Designing a minibinder against pyruvate synthase subunit PorC

How does a small protein grip a surface that mixes greasy phenylalanine rings, charged arginines and a strand with backbone hydrogen bonds to offer? This site on PorC, from Methanosarcina barkeri, presents all three to a 93-residue minibinder.

Target sequence: MKEIRIHGRGGQGSVTAAEMLSVAAFEDGKFSQAFPAFGVERRGAPVQAFTRINNNPIRLRSQVYTPDYVIVQDATLLETVDVASGVKDDGIIIVNTTENPESLKLNTKARVMTVDATKVAMDIIGVPIVNTVLLGAFAGATGEINVESIQHAIRARFSGKVGEKNANAIQKAYKLIRGEEA

Starting binder: PSESIKRAAEVIKKAFKEKGIPLVKEEETEDSYLLVYKAKSGDIFEFFFDFGKPDVVTKKNYVFNEKGDSTEFVSYIRREDVKEFLKVILEDY

Modelled complex:
Amino acid sequence: MKEIRIHGRGGQGSVTAAEMLSVAAFEDGKFSQAFPAFGVERRGAPVQAFTRINNNPIRLRSQVYTPDYVIVQDATLLETVDVASGVKDDGIIIVNTTENPESLKLNTKARVMTVDATKVAMDIIGVPIVNTVLLGAFAGATGEINVESIQHAIRARFSGKVGEKNANAIQKAYKLIRGEEA
Amino acid sequence: PSESIKRAAEVIKKAFKEKGIPLVKEEETEDSYLLVYKAKSGDIFEFFFDFGKPDVVTKKNYVFNEKGDSTEFVSYIRREDVKEFLKVILEDY
């Protein structure tokens, strides 16, 4: 079983990103579940969402305390939230930032990776909405979900040009985090 | 609804009847079908079939405190996997 924690702010689409991962996992032939952190979400406040992915049905209904993977949508969260909390030693933390991983100084043994998903979103989509773009980085960094399945899930969620721009931004982020510039 | 939807719906109805969990809503539209069950705990199980898609969207609302607060777990499963899925998620009921 693999457990993903997504850190964002209220209104940044963390739950939507968790659900998109769940749909993509379904398309890859896996079982999944997506859910928000327990409690009341407030707009603008730090929020969390989760995805579990497994080869068998998932009985767990607890919160995620020891994620394999973490996605950080907004680097300003690093000032107030311990985004590395409970991350497994062999885990991966992906941060949307212009900074190098080493400069973040996260207290963890997990691999820290970065991508400027905001720039990718601005260049390809025209708006700084990064939740979908970071799913491409997730596929590239972890290999847990096929990037094509994420793109298909995105096109099903967002019709027309919006879906295509998001799918293209997902592919770009996938390549960037892998060191495979398009 | 297609035959795969009818079969999956029968599997769901049988599993919840065996557990004594009552159906509280059943709704069919031109392009969708919905089953909703509510356990004594207050836990809610929704099964949504979009006729244009190959999946069943499940929404499970688990009550996690005495105040009645709940969290919604969303899963996407194949219609043929419903029996295996229900065996696991209903084990404790």

All structures and binding effects here are computed estimates that only experiment could confirm. Each round alters the running best and is judged against it. Target residues are always identified as such; all others belong to the binder.

1. Problem: T71V changes a strand 5 threonine that rests against target F35, P36 and F38. Is the variant better, worse or tied? Solution: Better, by prediction, and it becomes the running best. Valine keeps target P36 and F38, while E91 loses its packing against target R59. A methyl in place of a hydroxyl probably suits this nonpolar patch.

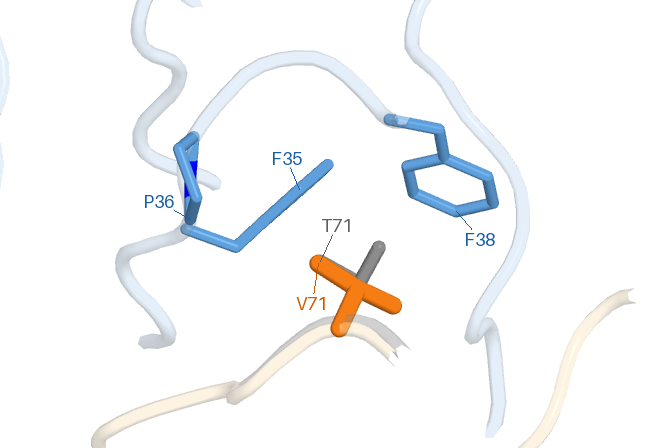
T71V beside target F35, P36 and F38, with the old side chain gray, the new one orange and target residues blue. In every panel, a dashed line is a polar contact in that particular model; the discussion ignores those that don't recur across predictions.

2. Problem: E84K and I89V alter helix 2, where E84 meets target P57 and I89 grazes target I58; E91K replaces a loop glutamate paired with target R59. How does binding look? Solution: Mildly promising: predicted binding improves slightly, and all three carry forward. K84 adds a hydrogen bond to target N56, V89 still grazes, and K91 lies against target R59 despite their like charges. The new bond may help, but its effect is not isolated.

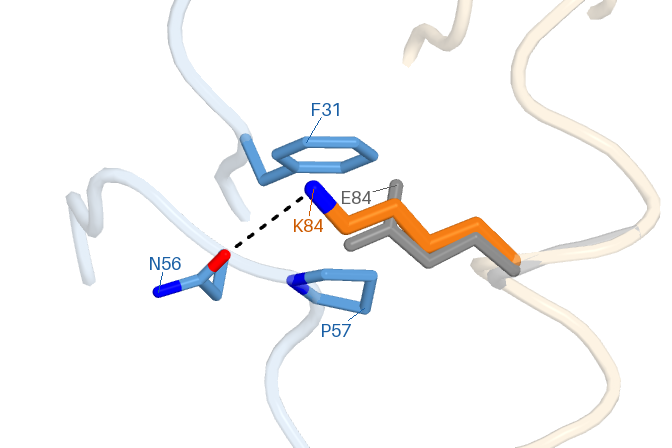
E84K with target F31, N56 and P57.

3. Problem: T58V changes a strand 4 residue with no stable partner, F64Y a loop ring against target F38, and V89I the light contact with target I58. Does the binder attach better? Solution: No, it is predicted to attach less well. Y64 and I89 keep those partners and F85 gains target P57, but V71 and K91 lose packing against target P36 and R59, respectively. These indirect losses may matter.

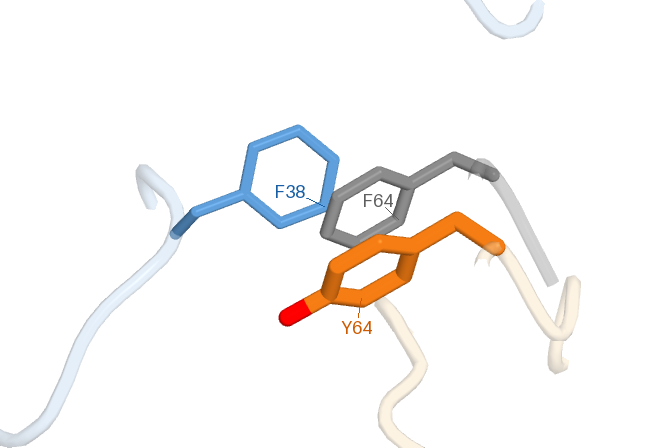
F64Y with target F38.

4. Problem: K87E reverses a helix 2 charge that has no lasting target contact. Better, worse or tie? Solution: A computed tie, so K87 stays. Glutamate also finds no partner, which probably explains the indifference, although K91 loses its packing against target R59.

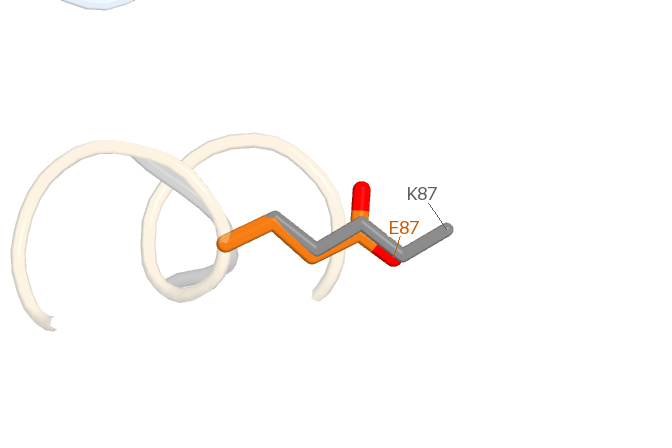
K87E, with no target residue near enough to draw.

5. Problem: E72L and F73S alter strand 5, and D81L helix 2. E72 skims target A34, F35 and P36; F73 nestles among target Q33, F35 and R61; D81 meets target F31. What is the outlook? Solution: Very poor; predicted binding falls sharply. No reliable bound arrangement emerges. Removing the F73 ring plausibly hollows out the interface, though the other substitutions may contribute.

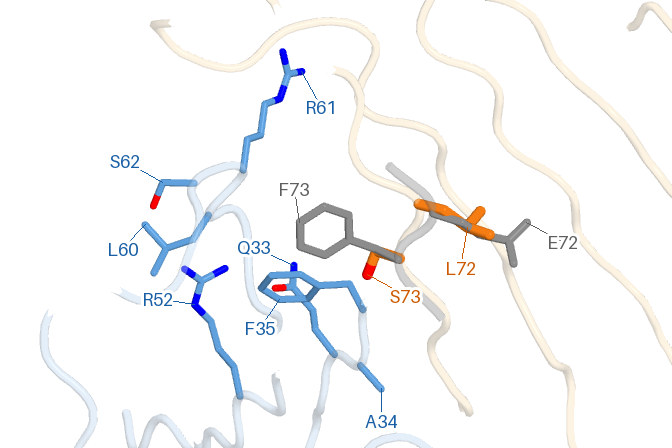
F73S and E72L with target residues including Q33, A34, F35 and R61.

6. Problem: K60H replaces a strand 4 lysine that just reaches target Q33. Is attachment stronger? Solution: No, the modelled attachment is weaker. H60 lies against target R61 and hydrogen-bonds to it, and V89 gains a backbone hydrogen bond there. However, D43 loses its salt bridge to that arginine, while P54 and I77 release target F26 and F31. Here the losses seem to outweigh the gains.

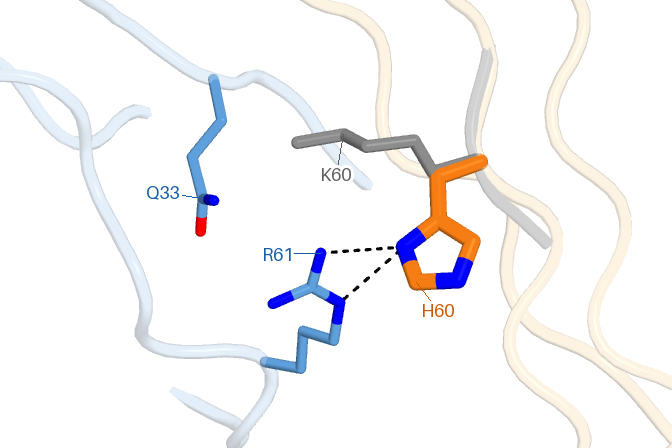
K60H with target Q33 and R61.

7. Problem: R7K alters helix 1, off the interface; V74I changes a strand 5 residue bonded backbone to backbone with target A34; K84E replaces the lysine touching target N56 and P57. Which label fits: better, worse or tie? Solution: Tie, as predicted, and none is kept. I74 retains the backbone bond and reaches target E19, while E84 loses the bond to target N56. Gain and loss may cancel, or both may be small.

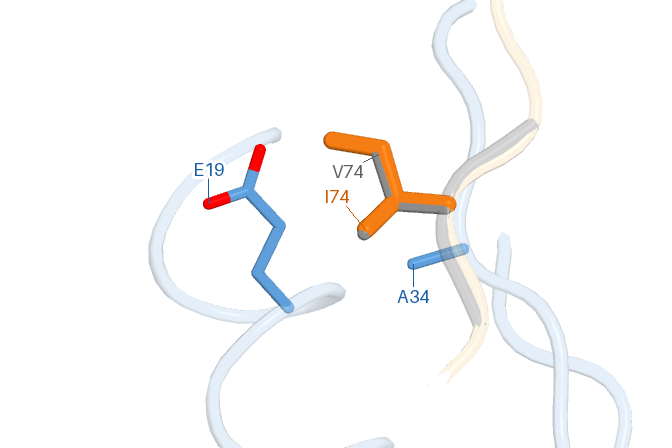
V74I with target E19 and A34.

8. Problem: V74Q, Y76N and D92W come together. V74 pairs with target A34, Y76 on the same strand covers target S22, V23 and F26, and loop residue D92 forms a salt bridge with target R59. How does binding fare? Solution: Badly; computed binding deteriorates greatly. The binder cannot be placed with confidence. Asparagine is probably too small and polar to replace tyrosine against the target helix, but it is not tested alone.

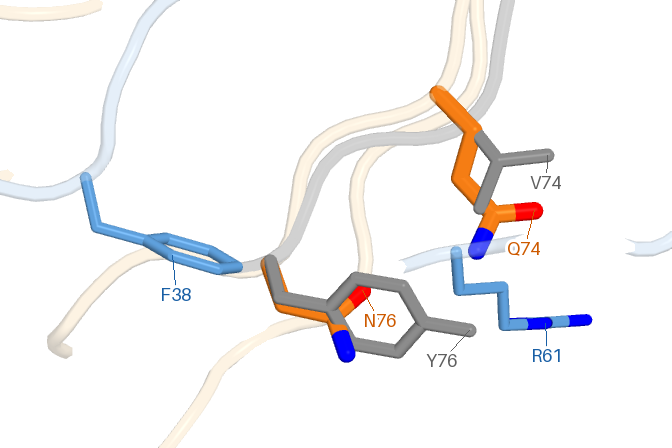
V74Q and Y76N with target F38 and R61, the old binder laid onto the new pose.

9. Problem: I77M replaces a strand 5 isoleucine resting on target F31. Would you say the binder holds better? Solution: No, it is expected to hold less well. Methionine leaves target F31 and only brushes target F26, which loses P54's packing and R78's hydrogen bond. A side chain branched near the backbone may brace this region better.

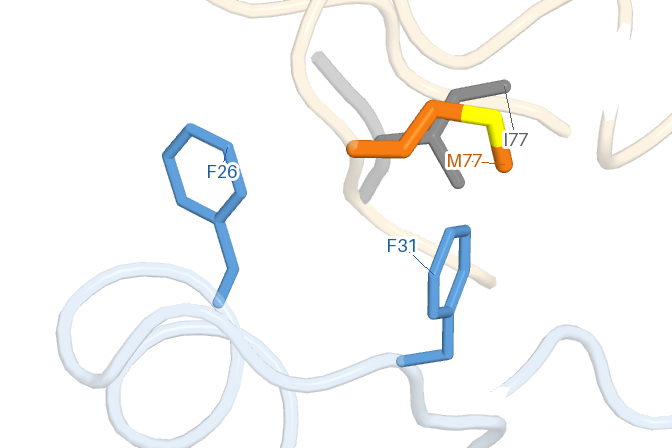
I77M with target F26 and F31.

10. Problem: E72F puts a ring where glutamate skims target A34, F35 and P36. Better, worse or tie? Solution: Worse, in the prediction. The ring makes only the same glancing contacts, while target R61 loses its salt bridge with D43 and has the positive K60 nearby. The added bulk apparently earns nothing to offset this.

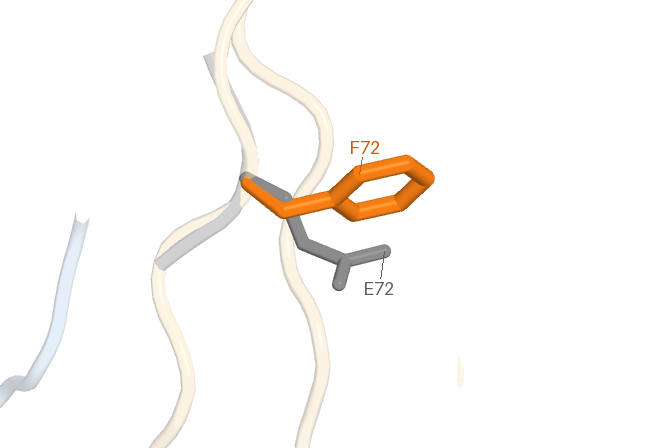
E72F, with no target residue close enough to show.

11. Problem: E72W changes that same glutamate, F85T a helix 2 ring grazing target P57, and D92E the aspartate paired with target R59. How does this look for binding? Solution: A little poorer, as computed. W72 lies against target V15, F35 and P36, and T85 against target P57, but E92 loses the salt bridge. Packing also reshuffles around target F26, F38 and R61, leaving no clear single cause.

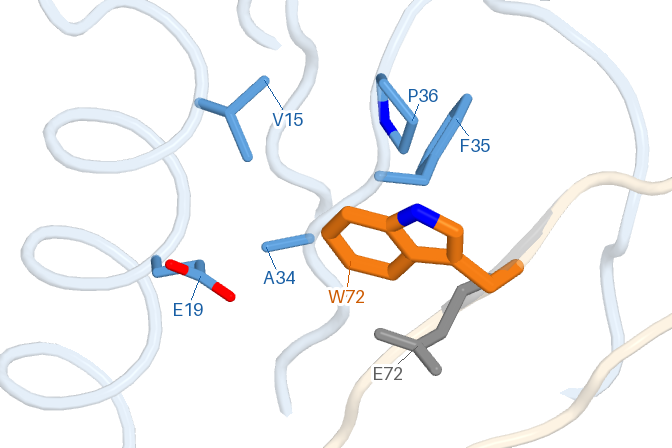
E72W with target V15, E19, A34, F35 and P36.

12. Problem: P1M changes the chain's first residue, off the interface; K84E and K91E replace the lysines at target N56 and R59, respectively. Does the binder attach more firmly? Solution: No, less firmly, by prediction. E91 regains its salt bridge, but E84 loses the hydrogen bond, K60 approaches the like-charged target R61, and Y62 reaches target F38. One attractive charge pair is apparently not enough to settle the balance.

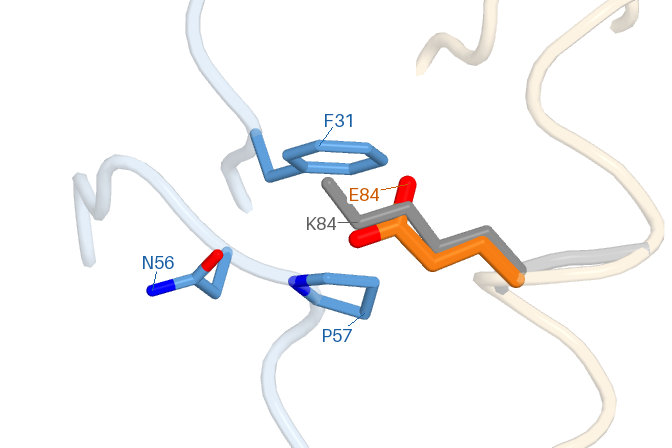
K84E with target F31, N56 and P57.

13. Problem: F73Y adds a hydroxyl to the ring among target Q33, F35 and R61; R78Q replaces a loop arginine that lies on target F26 and bonds to its backbone; D92W replaces the acid paired with target R59. Better, worse or tie? Solution: Far worse, as modelled. No trustworthy complex remains to inspect. Crowding at position 73 or lost polar anchors could each be responsible.

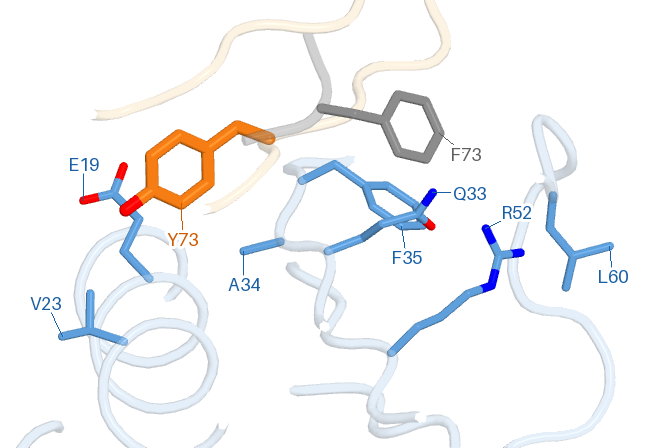
F73Y with target residues including Q33, A34 and F35.

14. Problem: F64M swaps the ring against target F38 for a flexible chain. What are the prospects? Solution: Unremarkable, with predicted binding about unchanged, so F64 stays. Methionine keeps the contact, suggesting that this spot needs no aromatic ring.

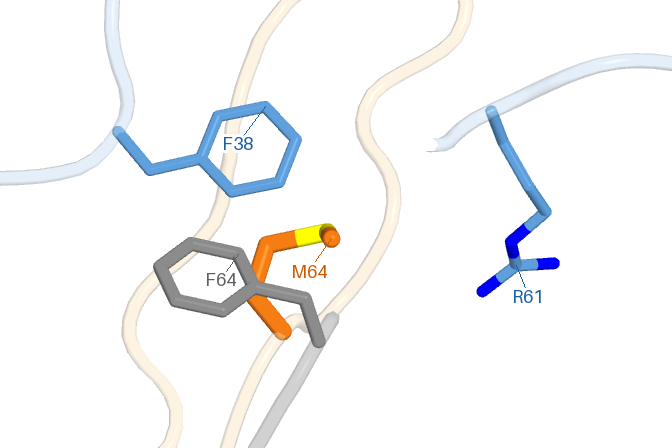
F64M with target F38 and R61.

15. Problem: F64Y, V71I and R78H change the residues touching, in turn, target F38, target P36 and F38, and target F26. Is the grip any better? Solution: No, the predicted grip is weaker. All three keep their contacts and I71 adds target F35, while K91 leaves target R59. The contacts do not clearly explain the decline.

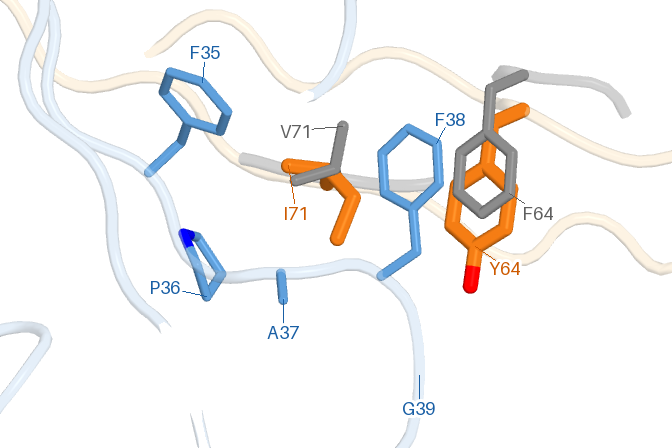
V71I and F64Y with target residues including F35, P36 and F38.

16. Problem: F64I replaces the ring at target F38, S75V a strand 5 serine hydrogen-bonded to the backbone of target S32, and D92H the partner of target R59. Better, worse or tie? Solution: Much worse, by computation. The binder's placement becomes uncertain. Valine lacks serine's hydroxyl and histidine lacks aspartate's charge, so two polar links may fail together.

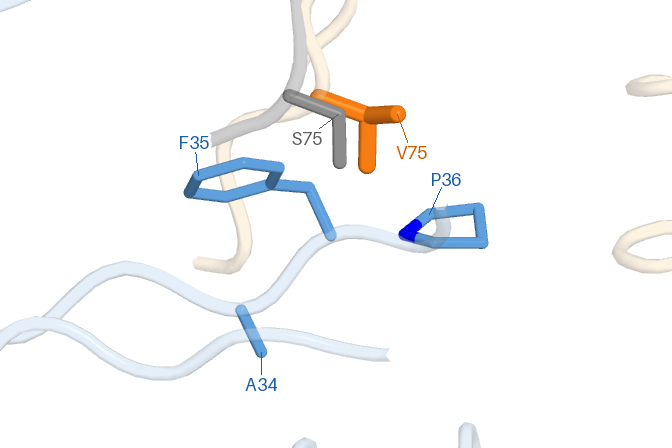
S75V with target A34, F35 and P36, the old binder laid onto the new pose.

17. Problem: D55M changes a loop aspartate against target F26, K60H the lysine brushing target Q33, and I77V the isoleucine on target F31. How does binding look? Solution: Promising: predicted binding improves, giving a new running best. M55 lies on target F26, H60 packs against and hydrogen-bonds to target R61, and V77 grazes target F26 and F31. D43 and Y93 lose their links to target R61. Since K60H alone fares worse, its companions presumably make the difference, perhaps because methionine suits an aromatic neighbor better than a carboxylate does.

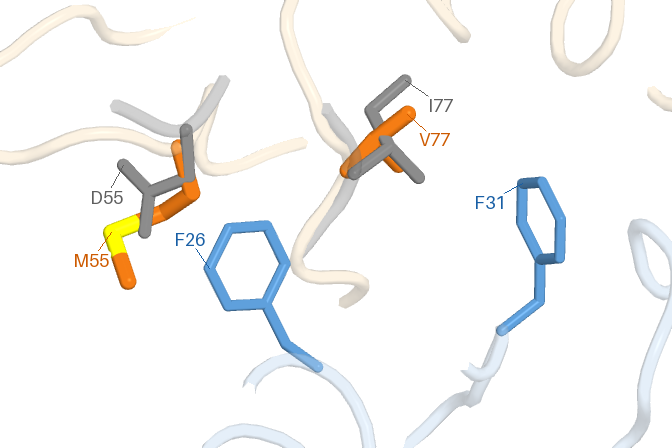
I77V and D55M with target F26 and F31.

The overall best is the round 17 design, carrying D55M, K60H, T71V, I77V, E84K, I89V and E91K. Its interface is confidently modelled, and it is predicted to bind far better than the start.

Final binder: PSESIKRAAEVIKKAFKEKGIPLVKEEETEDSYLLVYKAKSGDIFEFFFDFGKPMVVTKHNYVFNEKGDSVEFVSYVRREDVKKFLKVVLKDY

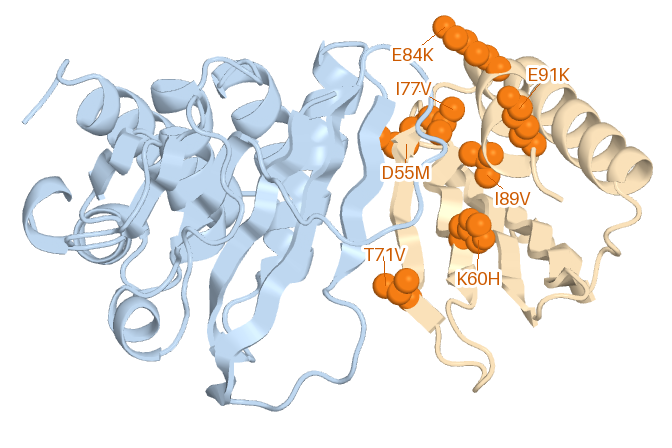
The whole final complex, target pale blue and binder pale orange, with side chains that differ from the start as orange spheres.

So what does this target want? The predictions favor an interface built on strand 5, with V74 and S75 hydrogen-bonded to the target backbone at A34 and S32. Around them they favor valine at 71, phenylalanine at 73 and tyrosine at 76, with phenylalanine or methionine at 64 facing target F38. Near target F26 and F31, they favor methionine at 55, a branched residue at 77 and arginine at 78. On the polar side, the preferred combination places K84 at target N56 and D92 at target R59.

The predictions disfavor methionine at 77, phenylalanine at 72 and histidine at 60 on its own. The steepest predicted losses accompany changes at 73, 75 or 76, often together with 92. These, like the preferences at 55, 78 and 84, come from grouped substitutions, so the safer reading is to preserve the central rings and polar anchors as a set while tuning the nonpolar contacts around them.